# Designing a minibinder against a CBS domain protein

A leucine on one strand of the target, a CBS domain-containing protein, lay at the heart of the binding site. Nearby, a helix offered nonpolar side chains, two serines and two aspartates.

Target sequence: MTITLERTETAATVGDLMTCPELQVSDDVMVDMAMDILQSSGVDHLLVRDDDGRCAGLLTRLHLAPFQARSWYTERTPVRDIVLDRAPFATADMPADAAAAAMRARGLDVWPVVDHDGHAIGLLSF

Starting 75-residue minibinder: SRVPKVLAFKFESKEKFEELVEKVEKLAEENPDFNVDIYPAEPIYPSPQFWLLIRVYSEEDERIVESLKKEVAER

Computed backbone of the complex, before any changes:
């Protein structure tokens, strides 16, 4: 009965699997600045926080690609106007298999992980 | 080639992060023709990384900032 040997994998939490997020910006930075940051930093995901320090979502180069030819717009539009708001976010104590199921149901490839105050502490992907 | 642009610098050391900030601020104070905007990215705890974001408005100032970064990295 080798099935019982896999119980430890079902005990994993989001906190065990999450990666450290590298970079976050205020939701009032302009889209052109967010584009430059993603290009210059090389990070895959740019977290966005609101005025209270709470996670407001994330940005990727793919998400921003449609804006590349619109320099007049991107210089004048804050990221809060175009960020994908994917609340609710994951928490570190959430079971990993439950988080994976929730991500599949919502079509998420990457899910921000937040603390009790809503501040980003990690990124979850499978 | 294109300006203005934002440069992003990653540091594993708080000391080196602070050293670059100080050098850029000092140069800006001493040289009115050196014009940049500094945006320290807010740390995400318990992240060991520090990110400095600098908007440059000329290719000359871009080269100066890159030179200062190399100076910090070599120490």
């Amino acid at each position: 009965m080798t099935i019982t040997l896999e119980r430890t994998e079902t005990a994993a939490t989001v906190g065990d699997l999450m990666t450290c997020p590298e970079l976050q910006v205020s939701d009032d930075v302009m889209v052109d600045m967010a584009m430059d940051i993603l290009q210059s930093s090389g990070v895959d995901h740019l977290l966005v926080r609101d005025d209270d320090g709470r996670c407001a979502g994330l940005l990727t180069r793919l998400h921003l690609a449609p804006f590349q030819a619109r320099s007049w717009y991107t210089e004048r539009t804050p990221v809060r106007d175009i960020v994908l708001d994917r609340a609710p976010f994951a928490t570190a104590d959430m079971p990993a298999d439950a988080a994976a199921a929730a991500m599949r149901a919502r079509g998420l490839d990457v899910w921000p992980v937040v603390d009790h105050d809503g501040h980003a502490i990690g990124l979850l992907s499978f | 080639s294109r300006v203005p642009k934002v440069l992003a610098f990653k540091f594993e050391s708080k000391e080196k992060f602070e050293e670059l900030v100080e050098k850029v601020e000092k140069l800006a104070e001493e040289n009115p023709d050196f014009n940049v905007d500094i945006y320290p990215a807010e740390p995400i705890y318990p992240s060991p990384q520090f990110w400095l974001l600098i908007r440059v408005y000329s290719e000359e100032d871009e080269r100066i900032v890159e030179s200062l970064k190399k100076e910090v990295a070599e120490r």

Binder I44 and W51 both touched that leucine, target L23. Binder strand residues V6, A8, Y39, L53 and R55 faced the helix, between target D32 and S41.

All structures and outcomes here were predicted by computer, and none was checked in the laboratory. Each variant was compared with the incumbent, the best design up to then. Mutated positions always belong to the binder, and their contact partners to the target.

## V to H at position 6, W to H at 51, R to S at 55

V6 touched target D36, and R55 formed a salt bridge with D32. W51 lay against E22, L23, S41 and V43 and hydrogen-bonded to the E22 backbone. The variant was predicted to weaken binding greatly. It could not be placed reliably, perhaps because it gave up both a broad ring and a charge pair.

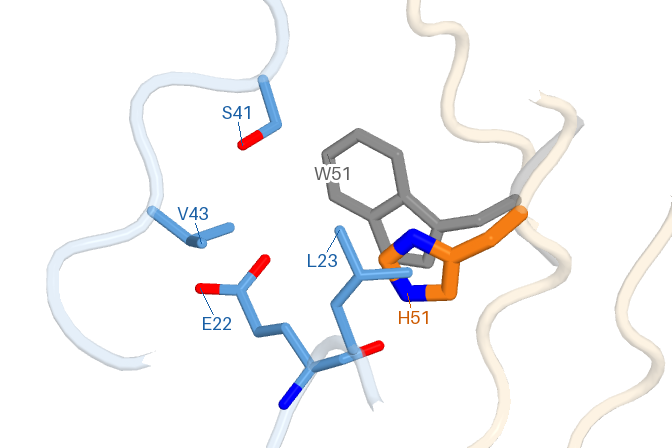
W to H at position 51, overlaid on the incumbent's pose, with the old side chain gray, the new orange, and target E22, L23, S41 and V43 blue. Each close-up shows one of several predicted models, with close polar atoms joined by dashes; a bond that most other predictions lack is treated as absent in the text.

## L to Q at position 7, E to Y at 42, W to I at 51

L7 grazed target S40, loop residue E42 paired with R49, and W51 covered L23. Strong destabilization of the complex was predicted, and no dependable arrangement emerged. Isoleucine lacks tryptophan's reach and hydrogen-bond donor, which may have mattered.

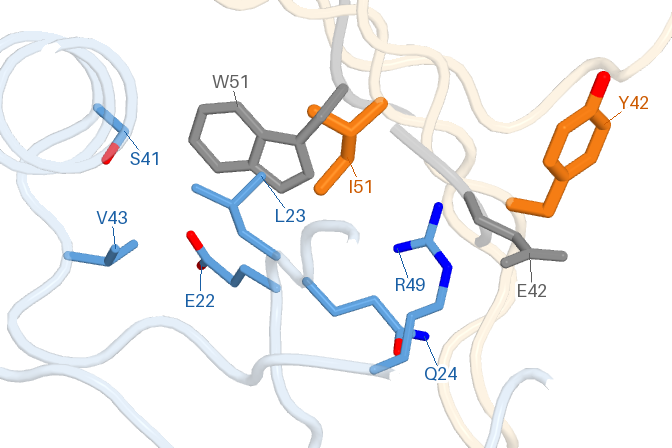
W to I at position 51 and E to Y at 42, near target L23 and R49.

## K to F at position 5, V to N at 6, I to H at 44

K5 brushed target D36, V6 rested against it, and loop residue I44 lay across P21, L23 and Q24. Predicted binding weakened sharply, leaving the new contacts uncertain. Making two nonpolar contact residues polar was a plausible cause.

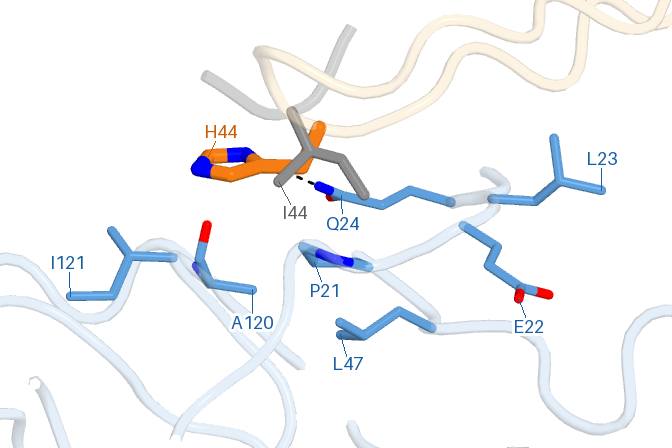
I to H at position 44, near target P21, L23 and Q24.

## V to H at position 6, E to Q at 42, W to Y at 51

V6 met target D36, E42 met R49, and W51 bonded to the E22 backbone. These mutations were predicted to destabilize the complex severely, with no trustworthy placement. Keeping an aromatic ring at 51 was not enough in this combination.

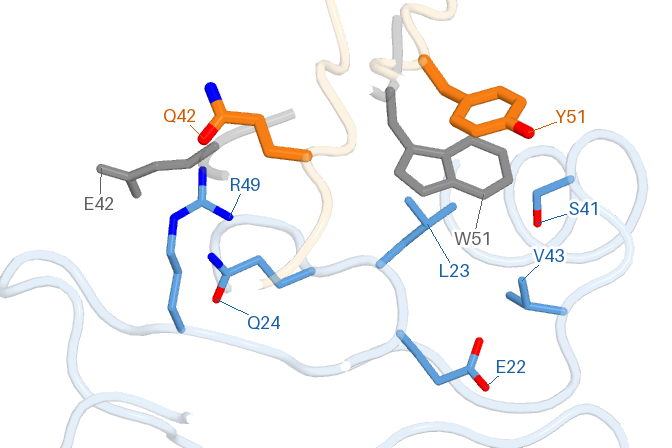
W to Y at position 51 and E to Q at 42, near target E22 and R49.

## P to E at position 4, E to K at 25, A to L at 73

Loop residue P4 skimmed target D36, while helix residues E25 and A73 had no lasting partners. The variant was predicted to weaken binding. E4 sat close to target D32, suggesting repulsion between negative charges.

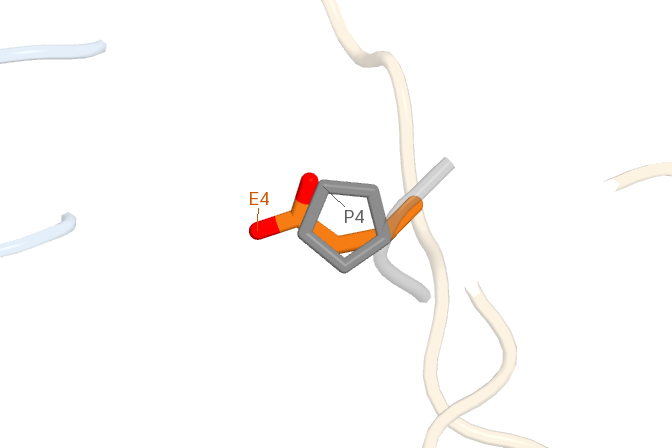
P to E at position 4, with no target residue near enough to draw.

## P to R at position 4, S to V at 47, L to F at 53

P4 and S47 only grazed target D36 and C20, respectively, and L53, on the third strand, touched I37. The mutations were predicted to strengthen binding, and all three entered the incumbent.

R4 formed salt bridges with target D32 and E75, F53 spanned L23, I37 and S41, and V47 stayed marginal. Complementary charge and broader packing probably outweighed the loss of binder A8's backbone hydrogen bond to target S40, though their contributions could not be separated.

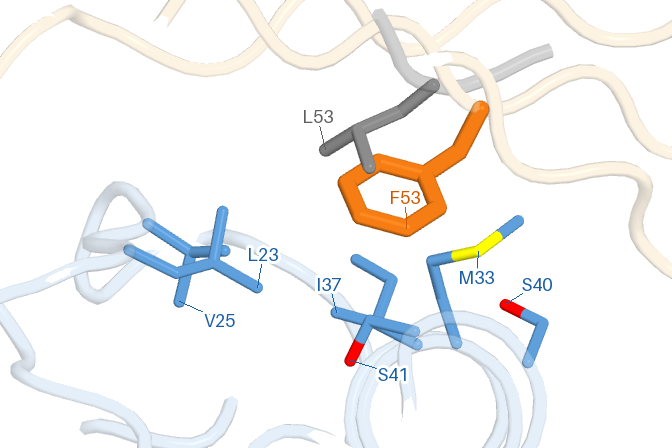
L to F at position 53, near target L23, I37 and S41.

## R to K at position 4, Y to F at 39, I to V at 44

R4 paired with target D32 and E75, Y39 brushed V29, and I44 covered P21, L23 and Q24. Predicted binding was essentially unchanged, so the incumbent stayed. K4 kept only the E75 bridge, F39 met M33, and V44 added E22. Each mutation preserved the side chain's general character, which may explain the tolerance.

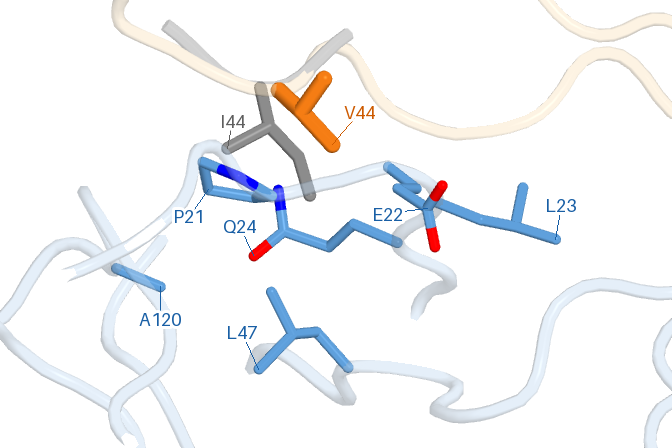
I to V at position 44, near target P21, E22, L23 and Q24.

## Y to W at position 39, Y to E at 45, F to W at 53

Y39 and Y45 lightly touched target V29 and A120, respectively, while F53 contacted L23, I37 and S41. The complex was predicted to be far less stable. Both tryptophans reached M33, but the binder shifted and its E42 lost target R49. The larger rings may not have fitted the earlier arrangement.

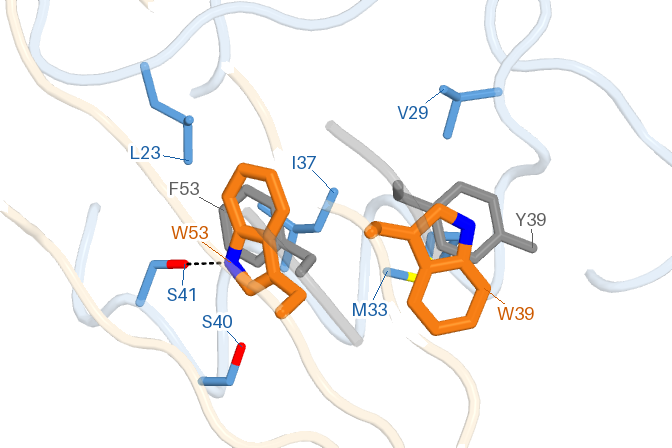
F to W at position 53 and Y to W at 39, near target M33 and I37.

## A to S at position 8, Y to Q at 39, F to Y at 53

A8 rested on target S40, Y39 grazed V29, and F53 reached L23, I37 and S41. Weaker binding was predicted. Q39 met V29 and M33, but S8 had no steady partner, and Y53 traded S41 for a hydrogen bond to the Q24 backbone. That bond may not have repaid the cost of removing polar groups from water.

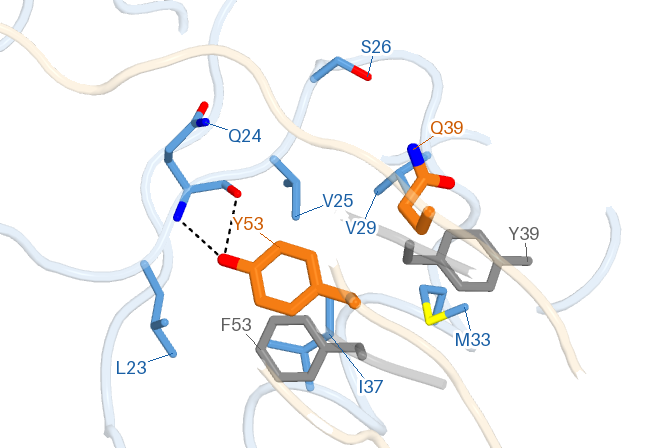
F to Y at position 53 and Y to Q at 39, near target Q24, V29 and I37.

## V to M at position 6, E to K at 15, F to R at 17

V6, on the first strand, touched target M33 and D36, whereas helix residues E15 and F17 had no regular partners. This variant was predicted to stabilize the complex and became the incumbent, carrying all three mutations forward.

M6 kept valine's partners and added S40, and binder R4 gained a bridge to target D36, although binder E42 lost its bridge to R49. Methionine's longer, flexible chain plausibly followed the target helix better. K15 and R17 made no steady contacts, but their charge might have suited this acidic target.

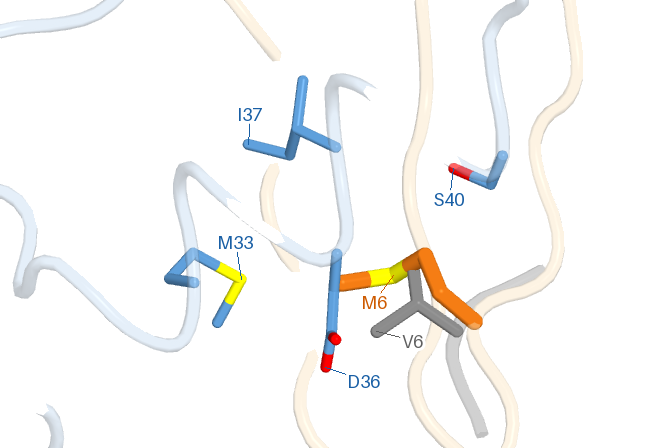
V to M at position 6, near target M33, D36 and S40.

## R to Y at position 4, I to T at 44, F to W at 53

R4 now bridged target D32 and D36, while I44 and F53 shared L23. The prediction was much weaker binding. Y4 hydrogen-bonded to D36, T44 exchanged Q24 for E22, and W53 left S41 and bonded to S40. The new hydrogen bonds apparently could not make up for lost charge pairing and altered packing.

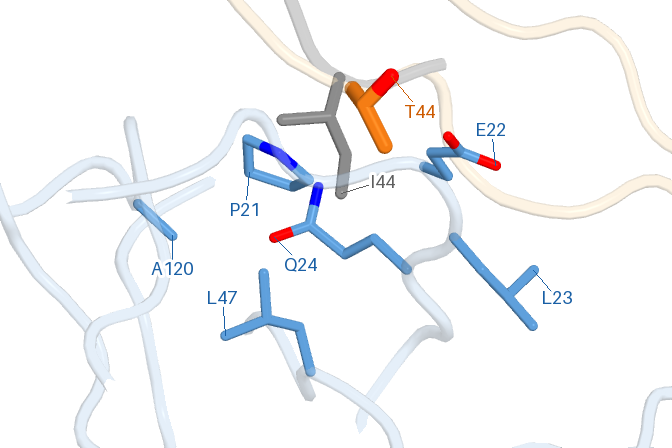
I to T at position 44, near target P21, E22 and L23.

## E to G at position 42, I to H at 44, W to I at 51

E42 contacted target Q24 and R49, and both I44 and W51 lay against L23. Together the mutations were predicted to destabilize the complex greatly. G42 and I51 had no lasting contacts, and H44 retained only Q24. Uncovering the surface around L23 was the likely cost.

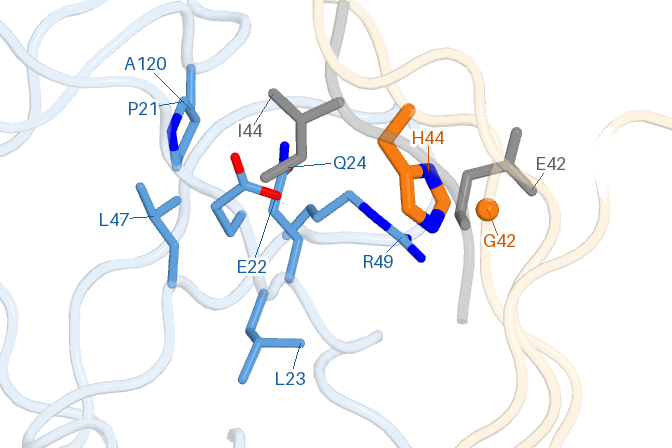
I to H at position 44 and E to G at 42, near target L23, Q24 and R49.

## R to F at position 4, A to L at 41, F to L at 53

R4 held both target aspartates, A41 skimmed L23 and Q24, and F53 spanned L23, I37 and S41. Binding was predicted to weaken substantially. F4 found no steady partner, L41 remained peripheral, and L53 reached only I37. The missing salt bridges and reduced packing probably both contributed.

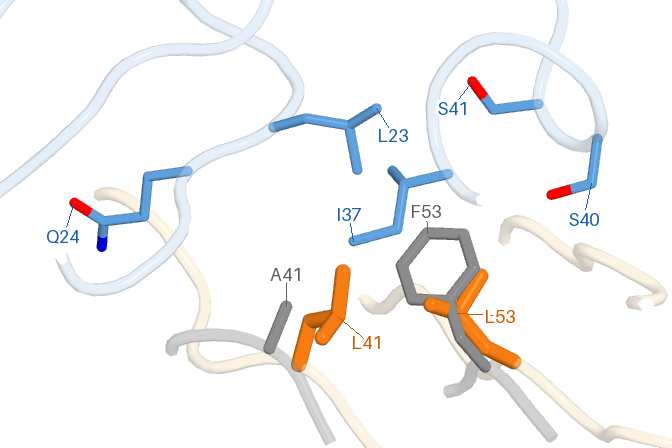
F to L at position 53 and A to L at 41, near target L23 and I37.

## M to V at position 6, I to V at 44, E to M at 62

M6 touched target M33, D36 and S40, I44 covered P21, L23 and Q24, and helix residue E62 had no stable contact. The variant was predicted to destabilize the complex. V44 added L47, but V6 missed M33, and binder E42 and W51 lost their hydrogen bonds. Since V44 had been tolerated earlier, shortening position 6 was the likelier cause.

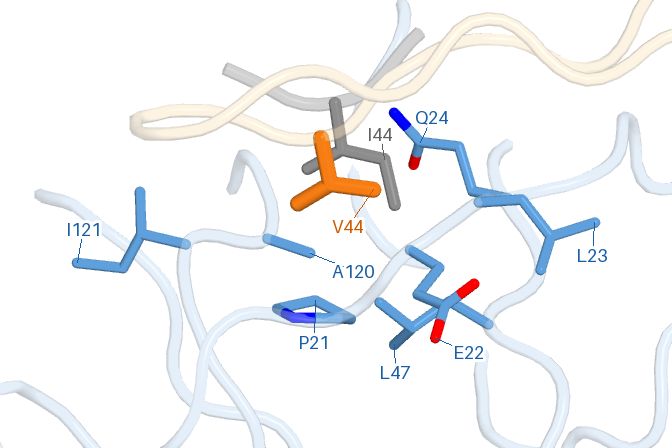
I to V at position 44, near target P21, L23 and L47.

## R to K at position 4, Y to I at 39, P to H at 43

R4 bridged target D32 and D36, and the P43 backbone bonded to Q24. Y39, on the second strand, now touched V25, V29 and I37 and bonded to the S26 backbone. A large weakening of binding was predicted. I39 kept nonpolar contacts, but those bridges and bonds disappeared. Losing proline may also have loosened the loop, as binder I44 left target P21.

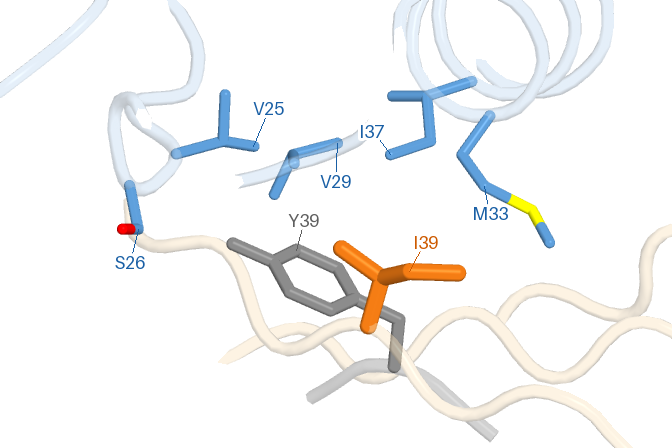
Y to I at position 39, near target S26, V29, M33 and I37.

## M to Q at position 6, A to G at 8, I to A at 44

M6 lay along target M33, D36 and S40, A8 touched S40, and I44 covered P21, L23 and Q24. The predicted stability of the complex fell steeply. Q6 hydrogen-bonded to S40 but lost M33, G8 scarcely reached S40, and A44 lost Q24. Thinner nonpolar packing was a likely reason, and glycine also tends to destabilize strands.

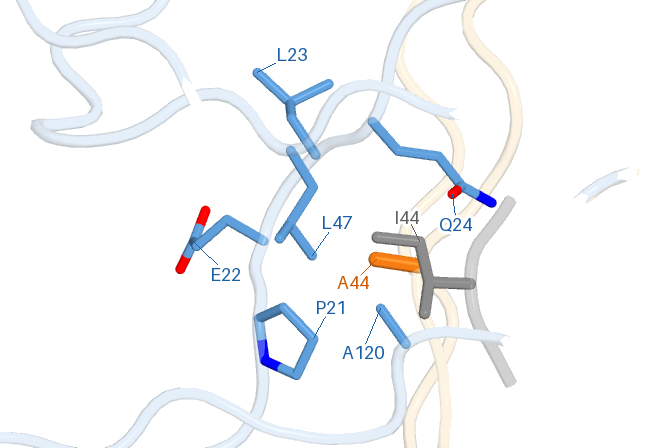
I to A at position 44, near target P21, L23 and Q24.

## E to W at position 42, W to V at 51, F to Q at 53

E42 met target Q24 and R49, while W51 and F53 both touched L23 and S41. The variant was predicted to weaken binding drastically, and its position on the target was unresolved. Removing both rings probably dismantled the interface's nonpolar core.

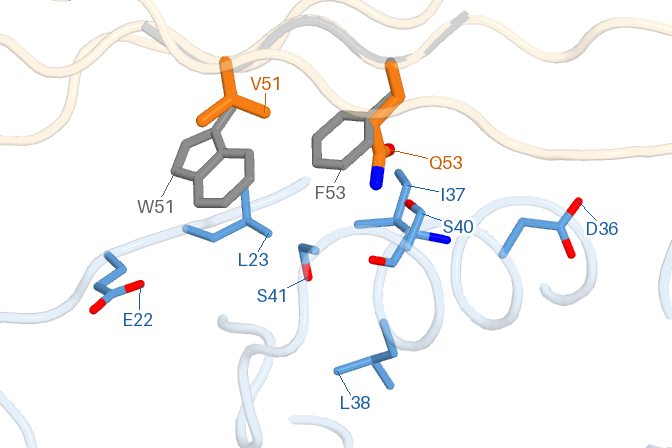
F to Q at position 53 and W to V at 51, overlaid on the incumbent's pose near target L23, I37 and S41.

## What this target wants from a binder

The best design overall: SRVRKMLAFKFESKKKREELVEKVEKLAEENPDFNVDIYPAEPIYPVPQFWLFIRVYSEEDERIVESLKKEVAER

It carried P to R at position 4, V to M at 6, E to K at 15, F to R at 17, S to V at 47 and L to F at 53. It was predicted to bind far more strongly than the starting design, through a confidently modelled interface.

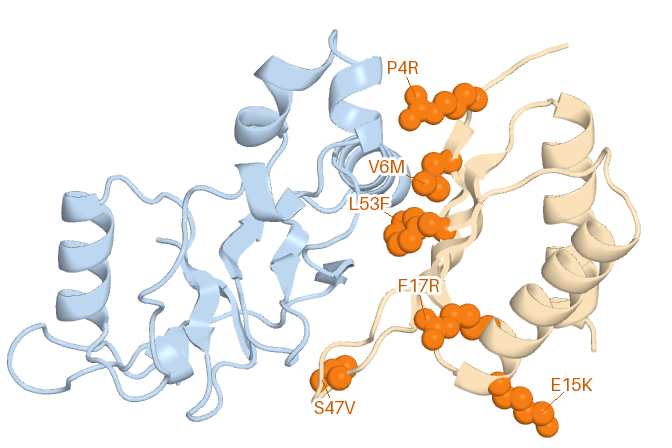
The final complex, with the target pale blue, the binder pale orange, and side chains changed from the start as orange spheres.

Because mutations always came in threes, preferences at single positions remained inferences. The predictions favored an aromatic core of binder W51 and F53 over target L23 and S41, flanked by isoleucine, or possibly valine, at 44. Along the target helix, they favored methionine at 6, alanine at 8, and arginines at 4 and 55 facing target D32 and D36. Tyrosine or phenylalanine suited position 39, and binder E42 and P43 supplied backbone hydrogen bonds to target Q24.

The predictions disfavored variants that replaced W51, put anything but phenylalanine at 53, made 6 or 44 polar, trimmed 44 to alanine, or placed an acidic or aromatic residue at 4.